# Substitutions in an antibody Fv against a NusG-like domain

A surface that mixes aromatic rings, exposed backbone and charged side chains poses an awkward chemical problem. A binder must cover the rings, replace the hydrogen bonds that polar groups lose when water leaves, and accommodate charges of both signs. The site considered here, on a NusG-like N-terminal domain-containing protein from Bacillota, presented all of these demands.

Target sequence: MAEKPKWYVVHTYSGYENKVKANLEKTVENRGLQEYIYDVQVPMEEVIENKNGKDKKTLRKKFPGYVLIKMLMNDDSWYIVRNTRGVTGFVGPGSKPVPPSEEEGETLGIV

Starting Fv: VH: QVQLQESGPGLVKPSQTLSLTCSFSGFSLSTDGVIDGWIRQPSGKGLEWLAYIFGNDDKDYNPSLKSRLTISKDTSKNQVSLKITSVTAADTAVYFCARTEADFKEYWGQGTLVTVSS VL: DIQMTQSTSSLSASVGDRVTITCRASQRIDSDLAWYQQKPGKAVKLLIYYASTLHSGVPSRFSGSGSGTDYTLTISSLQQEDFATYFCQQFYSETITFGQGTKLEIK

Co-folded model of the target and the binder:
């Protein structure tokens, strides 16, 4: 029976979120890793400011310094993600990857 | 507070190697949690990124200049260095160092002018 | 490389004016944009990062907005100390690039 992928959170250097996403997506394509790494997301949110009676819309990162990865976790996929330039580690106790809870997943926008 | 100070030769002859040092002072941030870099500005022109060095010693270079650049750090002295080989008049600029901590704060030095002239 | 274009190189304004400085990227950068203030003889100062997040200690009259390829820096009521050159910078791609700058001068 094939395992289902889960969402994991990785920490990056500030400002490296999209570089990590792009580099990881390139690695997946070049090495044919689509069976292990399914999706890489930098969650965005819309912020509306009313200025002089006009709404002004800005799109910004919802969680700066974090990237979300939908993947099958094993030693090989872990190693690939962890060694992506700009990744500082997986989020979890003792840097062990732990998928977000259902409540955390809703906050992250990945349920 | 973090303070950055560039140190450089002021004047360099064409074809020589330009060496720059950035010294950091104040309460240090973890070297694992910071990115240090060099940016330059030719007179009356825009800023050009040169190189970054990461807390884990990974390095990024501007691809257009990569063959001539070497960035390095001395964590015991809290210093970052940049070398640019084979300089020409096009390398005349004010050179800035900068530091970014993990929560995305950025500190710049005041810059040091380097002139490449015979 | 992603080219950053600030279409206005110089802009004249008076104290109290509302000023808008624009920056356009040659491709989408998903709000990976910072704004800097530069005055002669002084260290460059970070104003805004992630397109709209105000850096600590920066006055609230500064704001940033935009998405995709088009971004703005707004100063809602210009002060004497705000006359400077303003640069945008993208950090979306591996090669970091800057706009050429907009010099804000007293009218």
């Amino acid at each position: 029976m094939a395992e289902k992928p889960k969402w994991y959170v990785v920490h990056t250097y500030s400002g490296y979120e999209n570089k990590v996403k792009a580099n990881l997506e390139k690695t997946v394509e070049n090495r044919g890793l689509q069976e292990y790494i399914y999706d890489v997301q930098v969650p965005m949110e819309e912020v509306i400011e009313n200025k002089n009676g006009k709404d002004k819309k800005t799109l910004r990162k919802k969680f700066p310094g974090y990237v979300l990865i939908k993947m099958l976790m094993n030693d090989d996929s872990w190693y690939i993600v962890r060694n992506t330039r700009g990744v500082t580690g997986f989020v979890g106790p003792g840097s062990k990857p732990v998928p977000p809870s259902e409540e955390e997943g809703e906050t992250l926008g990945i349920v | 507070q973090v303070q950055l100070q560039e140190s450089g030769p002021g004047l360099v002859k064409p074809s020589q190697t330009l060496s720059l040092t950035c010294s950091f002072s104040g309460f240090s941030l973890s070297t694992d949690g910071v990115i240090d870099g060099w940016i330059r500005q030719p007179s009356g022109k825009g800023l050009e990124w040169l190189a970054y060095i990461f807390g884990n010693d990974d390095k990024d270079y501007n691809p257009s200049l990569k063959s001539r650049l070497t960035i390095s750090k001395d964590t015991s002295k809290n210093q970052v260095s940049l070398k640019i080989t084979s300089v020409t008049a096009a390398d005349t600029a004010v050179y800035f160092c900068a530091r970014t901590e993990a929560d995305f704060k950025e500190y710049w030095g005041q810059g040091t002018l380097v002139t490449v002239s015979s | 490389d992603i080219q950053m274009t600030q279409s206005t190189s110089s802009l004249s304004a008076s104290v109290g004016d509302r000023v808008t400085i624009t920056c356009r990227a040659s491709q989408r950068i998903d709000s990976d944009l910072a704004w800097y203030q530069q005055k002669p003889g002084k260290a460059v100062k970070l104003l805004i990062y992630y397109a709209s997040t105000l850096h600590s200690g920066v006055p609230s009259r500064f704001s940033g907005s935009g998405s995709g390829t088009d971004y703005t820096l707004t100063i809602s009521s210009l002060q004497q100390e705000d006359f400077a050159t303003y640069f945008c910078q993208q950090f979306y791609s591996e090669t970091i690039t800057f706009g050429q700058g907009t010099k804000l001068e007293i009218k």

Nothing was measured at the bench; all structures and binding effects were computed. Numbering runs sequentially along each chain, without an antibody numbering scheme. Each design was made from, and compared with, the best so far, called the parent.

## Heavy-chain G33Y + light-chain D30L+F91Y

Heavy-chain G33, in CDR-H1, grazed target Y13. Light-chain D30, in CDR-L1, brushed target N18 and M44, while light-chain F91, in CDR-L3, rested against target G15.

Computed binding went up, and this design became the parent. Heavy-chain Y33 reached target H11 and T88, light-chain Y91 added a backbone hydrogen bond with target K19, and light-chain L30 stayed peripheral. Backbone hydrogen bonds also appeared between the heavy chain and target Y13 and S14. The added ring may have helped seat the loops, although no substitution was isolated.

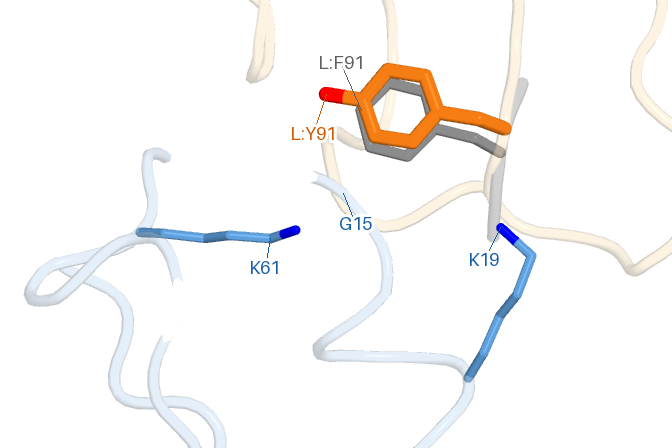
Light-chain F91Y near target G15, K19 and K61, with the old side chain gray, the new one orange and target residues blue. Here and below, any dashes link polar atoms that lie close in one sampled model; only those that persist from model to model count as bonds in the text.

## Light-chain D32S+S52R+Y92H

Light-chain D32 formed a salt bridge with target K61 and a hydrogen bond with target N18, despite lying near the like-charged target E17. Light-chain S52, in CDR-L2, skimmed target T58 and R60, and light-chain Y92 leaned on target N18.

The design underperformed badly in silico and had no reliable bound arrangement. Losing the salt bridge or placing arginine near a basic stretch could have contributed.

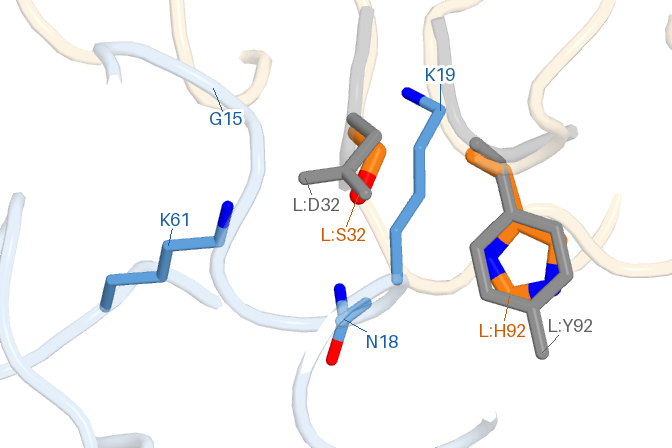
Light-chain D32S+Y92H overlaid on the parent's pose, with target G15, N18, K19 and K61.

## Heavy-chain D60E+D103L

Heavy-chain D60, in CDR-H2, paired its charge with target R85. Heavy-chain D103, in CDR-H3, shared a backbone hydrogen bond with target S14.

The predicted effect was strongly negative, and the complex was too uncertain for contacts to be read. Glutamate keeps the charge but extends its reach, which may have spoiled the pairing; leucine may also have suited its polar surroundings poorly.

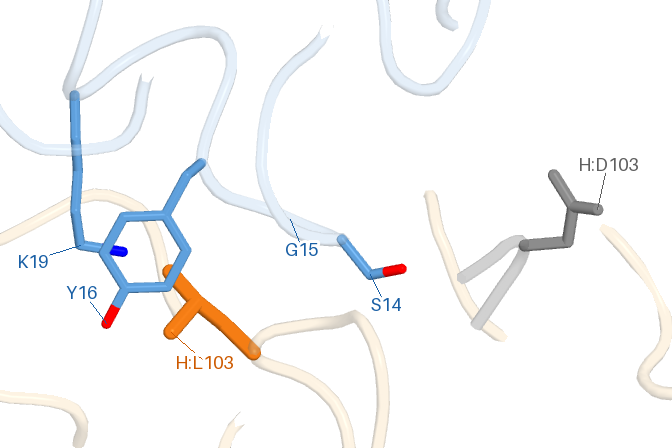
Heavy-chain D103L overlaid on the parent's pose, with target S14, G15, Y16 and K19.

## Heavy-chain D58P + light-chain D32E+Y92Q

Heavy-chain D58, in CDR-H2, lay against target R85 in a salt bridge. Light-chain D32 engaged target K61 and N18, and light-chain Y92 also covered that asparagine.

This was a much poorer predicted binder, with no dependable placement. Proline removes the charge and constrains the backbone, but the longer acid or the lost ring might equally have been responsible.

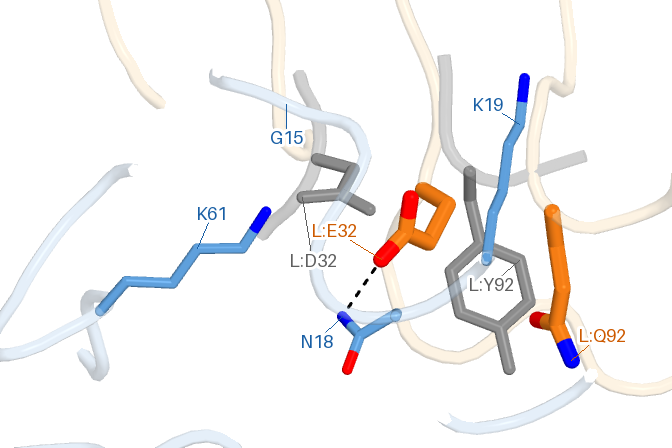
Light-chain D32E+Y92Q with target G15, N18, K19 and K61.

## Light-chain Y91F+E94D

In CDR-L3, light-chain Y91 contacted target G15 and made a backbone hydrogen bond with target K19. Light-chain E94 only grazed target K19 and N23.

The pair outperformed the parent in silico and was carried forward. Both new residues kept the same contacts, and light-chain Y50 regained packing against target G15 that the first design had lost. The tyrosine hydroxyl thus seemed dispensable, though the contacts explained little of the gain.

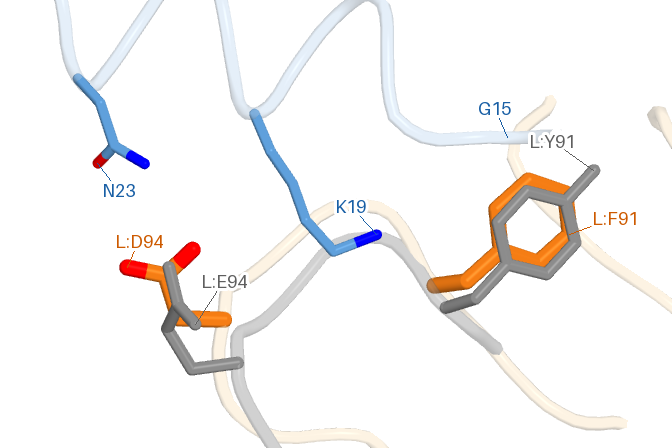
Light-chain Y91F+E94D with target G15, K19 and N23.

## Heavy-chain Y52S+G55L+F104W

In CDR-H2, heavy-chain Y52 and G55 lightly touched target Y16 and Y13, respectively. Heavy-chain F104, in CDR-H3, met target S14 through packing and a backbone hydrogen bond.

Computed binding went down sharply. Heavy-chain S52 and L55 made no lasting contact, while W104 still lay on target S14. Despite new contacts elsewhere, heavy-chain N56 and E101 lost their backbone hydrogen bonds, suggesting that the altered volumes had shifted the loops.

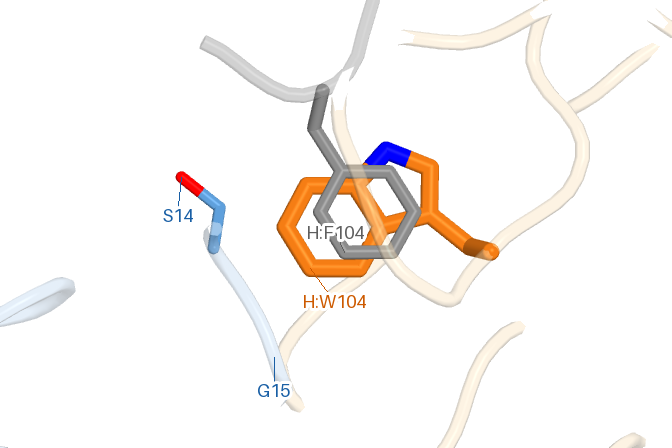
Heavy-chain F104W with target S14 and G15, the parent overlaid on the new pose.

## Heavy-chain V34S+K59T + light-chain S93D

Heavy-chain V34 brushed target Y13, heavy-chain K59 made a backbone hydrogen bond with target R85, and light-chain S93 skimmed target K19.

Predicted binding was essentially unchanged, so the parent stayed. Heavy-chain S34 remained marginal and T59 kept the bond, plausibly because it did not require lysine's side chain. Hydrogen bonds appeared between light-chain D93 and target K19, and between heavy-chain D60 and target Y16. Such bonds may only repay the cost of displacing water.

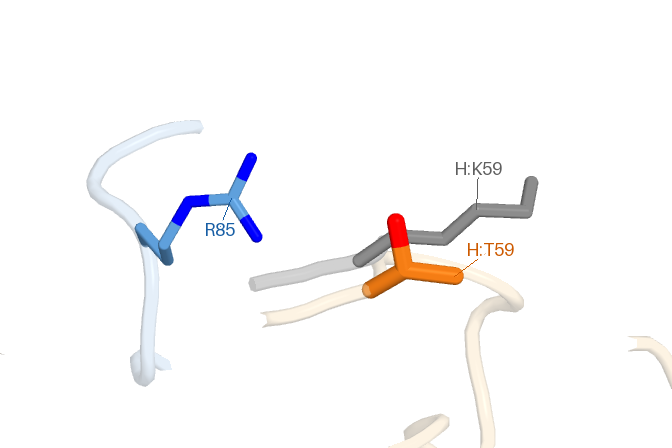
Heavy-chain K59T beside target R85.

## Light-chain D32G+D94Y

Light-chain D32 linked target N18 and K61, whereas light-chain D94 sat at the fringe of target K19 and N23.

The design was predicted to bind far more weakly, and its position on the target was unresolved. Every replacement of light-chain D32 had accompanied a large loss, suggesting a need for a short carboxylate, although each came with other substitutions.

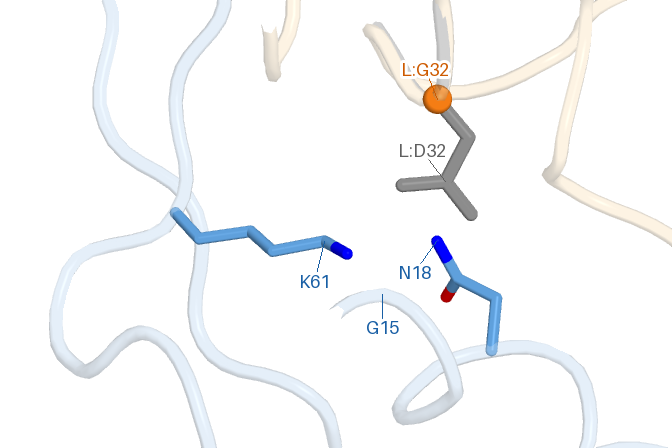
Light-chain D32G overlaid on the parent's pose, with target G15, N18 and K61.

## Heavy-chain F104Q + light-chain F91D

Heavy-chain F104 and light-chain F91 covered the neighboring target residues S14 and G15, respectively.

A large drop in computed binding followed, and no trustworthy complex emerged. Small residues leave backbone exposed for a ring to lie against, and the polar replacements probably gave up that fit.

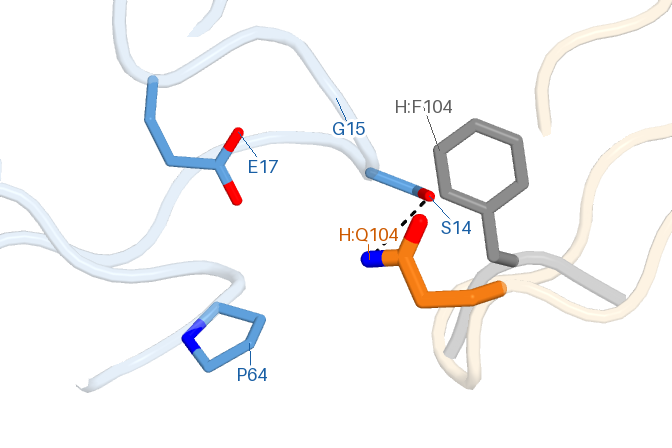
Heavy-chain F104Q with target S14, G15, E17 and P64.

## Heavy-chain G55Y+D103F

Heavy-chain G55 lay just within reach of target Y13, and heavy-chain D103 had its backbone hydrogen bond with target S14.

In silico, the design greatly underperformed the parent and could not be placed reliably. Glycine fits where little else does, so tyrosine may have crowded CDR-H2; phenylalanine may likewise have disturbed CDR-H3.

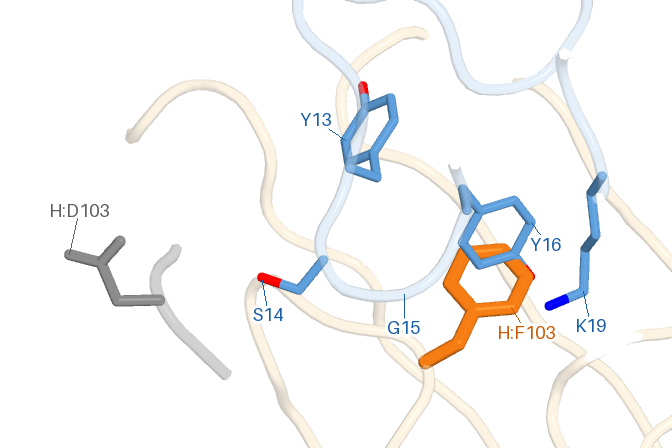
Heavy-chain D103F overlaid on the parent's pose, with target Y13, S14, G15, Y16 and K19.

## Heavy-chain N56S+D103G

Backbone hydrogen bonds joined heavy-chain N56 to target Y13 and heavy-chain D103 to target S14.

The predicted effect was large and negative. Heavy-chain S56 lost steady contact, although G103 bonded to target S14 backbone to backbone. Serine was perhaps too short to stand in for asparagine, and glycine may have loosened CDR-H3.

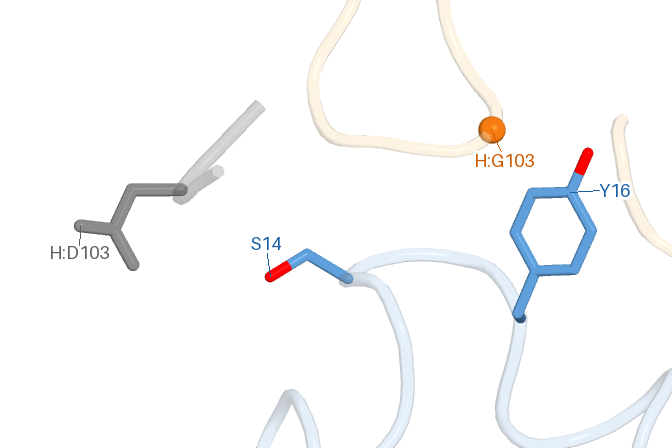
Heavy-chain D103G with target S14 and Y16, the parent overlaid on the new pose.

## Heavy-chain N56Y+D60M + light-chain S52Y

Heavy-chain N56 bonded with target Y13, heavy-chain D60 paired with target R85, and light-chain S52 grazed target T58.

This design was a poorer predicted binder. Light-chain Y52 packed against target T58 and R60 and hydrogen-bonded to the backbone of target K61. However, heavy-chain Y56 disengaged, and M60 touched target R85 without a salt bridge. The added packing apparently could not offset the lost polar pairings.

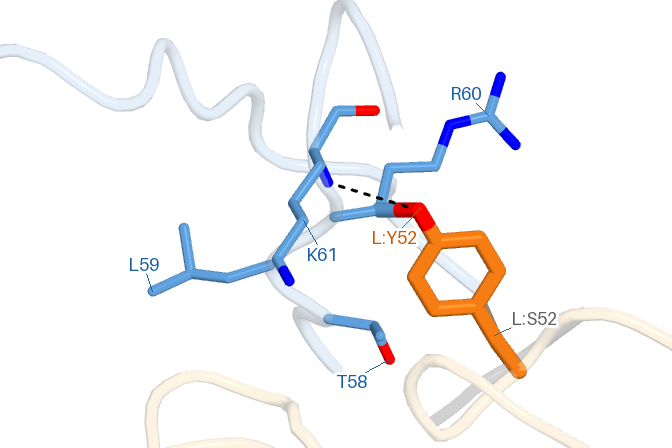
Light-chain S52Y with target T58, L59, R60 and K61.

## Heavy-chain Y33T+I35W+F54Y

Heavy-chain Y33 rested on target H11 and T88, while heavy-chain I35 and F54 both lay against target Y13 and Y16.

Computed binding fell steeply. All the new residues contacted target Y13, and heavy-chain Y54 even hydrogen-bonded to target Y16. Yet heavy-chain N56, E101 and F104 lost their backbone hydrogen bonds. Extra bulk may have propped the interface open, compounding the loss of the heavy-chain Y33 ring.

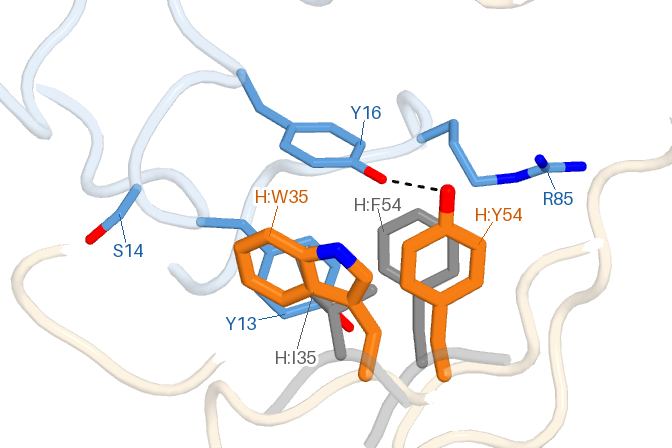
Heavy-chain I35W+F54Y with target Y13, S14, Y16 and R85.

## Heavy-chain Y33G + light-chain L30Y

Heavy-chain Y33 covered target H11 and T88; light-chain L30 only brushed target N18, M44 and L59.

Much weaker binding was predicted. Heavy-chain G33 merely grazed target Y13, and heavy-chain N56 lost its bond to that residue. Because light-chain Y30 remained peripheral, removal of the heavy-chain ring was the likelier cause, though not a proven one.

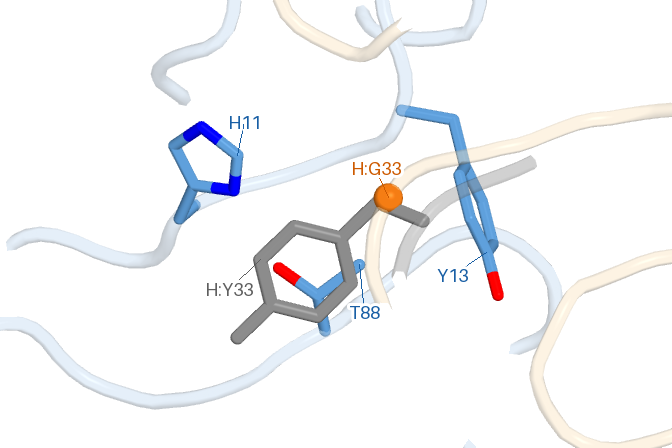
Heavy-chain Y33G with target H11, Y13 and T88.

## Heavy-chain D60Q + light-chain L30H

Heavy-chain D60 held the salt bridge to target R85, while light-chain L30 lay loosely beside target N18, M44 and L59.

The design underperformed by a wide margin in silico, leaving its binding geometry uncertain. Glutamine is both neutral and longer than aspartate. Together with the glutamate and methionine designs, this suggested that charge and reach both mattered.

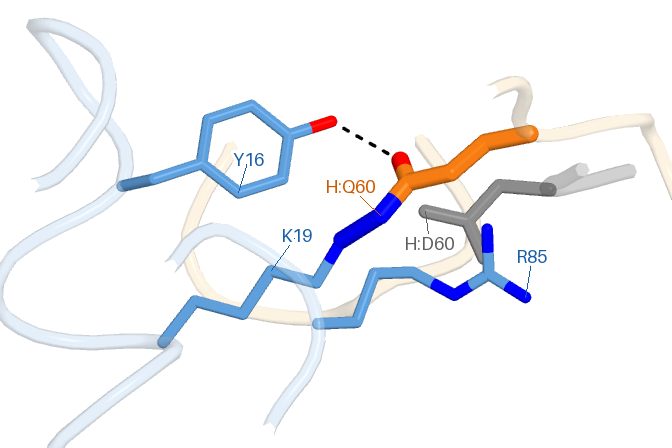
Heavy-chain D60Q with target Y16, K19 and R85.

## Heavy-chain E101S+F104L

Heavy-chain E101 and F104 both made backbone hydrogen bonds with target S14, which the phenylalanine also covered.

The predicted effect was negative. Heavy-chain L104 kept the packing, but S101 scarcely reached the target, and the bonds from both positions and from heavy-chain D103 disappeared. CDR-H3 seemed to grip target S14 as a unit, with each residue helping to position its neighbors.

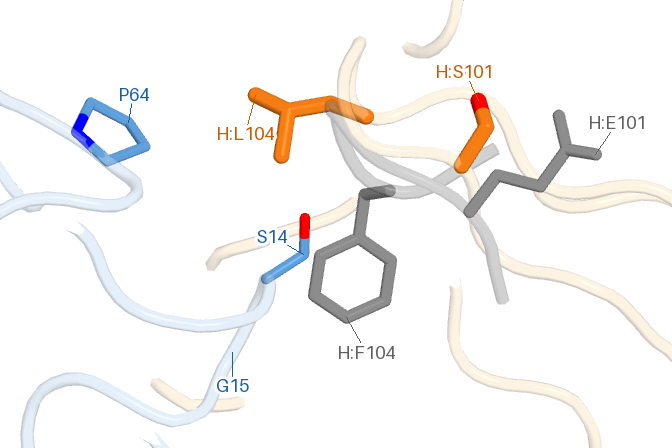
Heavy-chain E101S+F104L with target S14, G15 and P64.

## Heavy-chain F54L + light-chain L30D

Heavy-chain F54 pressed against target Y13 and Y16, and light-chain L30 skimmed target N18, M44 and L59.

The design was predicted to bind more tightly and became the parent. Heavy-chain L54 still contacted both tyrosines, while light-chain D30 stayed marginal. Heavy-chain G55 gained a backbone hydrogen bond with target Y13, and heavy-chain D60 a hydrogen bond with target Y16. The smaller leucine may have let CDR-H2 settle closer, though aspartate may also have suited the interface's edge.

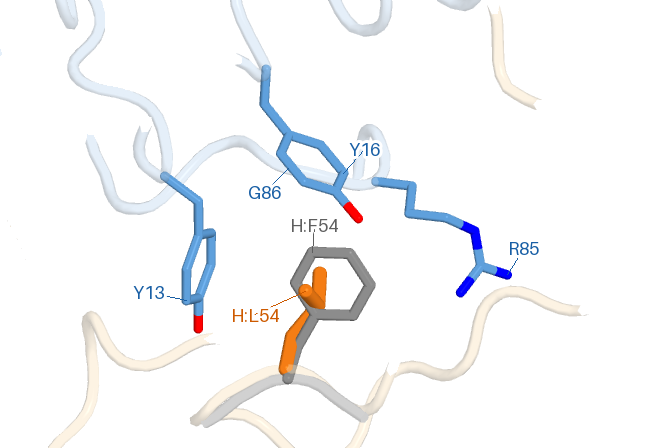
Heavy-chain F54L with target Y13, Y16, R85 and G86.

## Heavy-chain L54I+G55V+K59T

Heavy-chain L54 touched target Y13 and Y16. Heavy-chain G55 and K59 made backbone hydrogen bonds with target Y13 and R85, respectively.

Computed binding went far down, and the parent was retained. Heavy-chain I54 and D60 lost their hold on target Y16, and heavy-chain V55 and N56 no longer bonded with target Y13. Heavy-chain T59 again kept its bond, so branching close to the backbone at heavy-chain positions 54 and 55 was the more plausible cause.

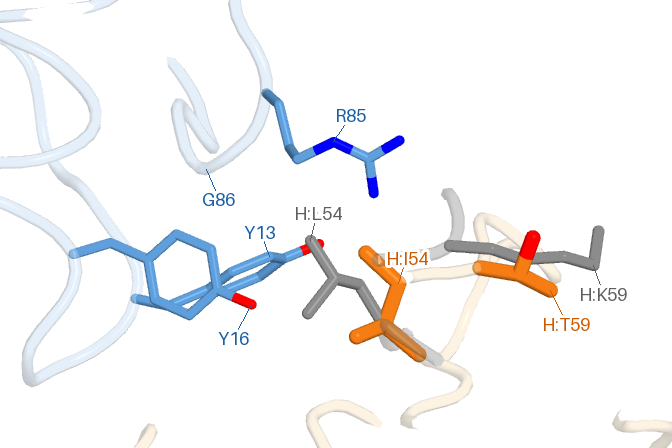
Heavy-chain L54I+K59T with target Y13, Y16, R85 and G86.

## Heavy-chain G33Y+F54L + light-chain E94D

These were the net substitutions in the overall best design, reached with heavy-chain F54L + light-chain L30D. It was a far better predicted binder than the starting Fv, and its interface was modelled with confidence.

Final Fv: VH: QVQLQESGPGLVKPSQTLSLTCSFSGFSLSTDYVIDGWIRQPSGKGLEWLAYILGNDDKDYNPSLKSRLTISKDTSKNQVSLKITSVTAADTAVYFCARTEADFKEYWGQGTLVTVSS VL: DIQMTQSTSSLSASVGDRVTITCRASQRIDSDLAWYQQKPGKAVKLLIYYASTLHSGVPSRFSGSGSGTDYTLTISSLQQEDFATYFCQQFYSDTITFGQGTKLEIK

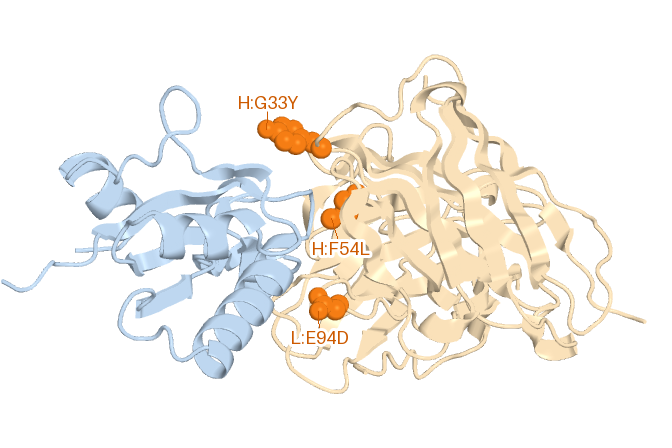
The whole final complex, with the target pale blue, the binder pale orange and side chains that differ from the start as orange spheres.

## What this target wants from a binder

The predictions favored a close fit around target Y13 through Y16. In the heavy chain, that meant an aromatic residue at 33 against target T88, moderately sized aliphatic residues at 35 and 54 against the target tyrosines, and glycine and asparagine at 55 and 56 for backbone hydrogen bonding. Heavy-chain E101, D103 and F104 held target S14, while the rings of light-chain Y50, F91 and Y92 covered the patch around target G15 and N18.

They also favored aspartate at heavy-chain 60 and light-chain 32, opposite target R85 and K61. Designs that lengthened or neutralized these acids, enlarged heavy-chain G55, or replaced heavy-chain D103 or F104 all lost predicted binding. Since substitutions always came in groups, these preferences remain inferences, but together they argue against adding bulk at the expense of the salt bridges and backbone hydrogen bonds.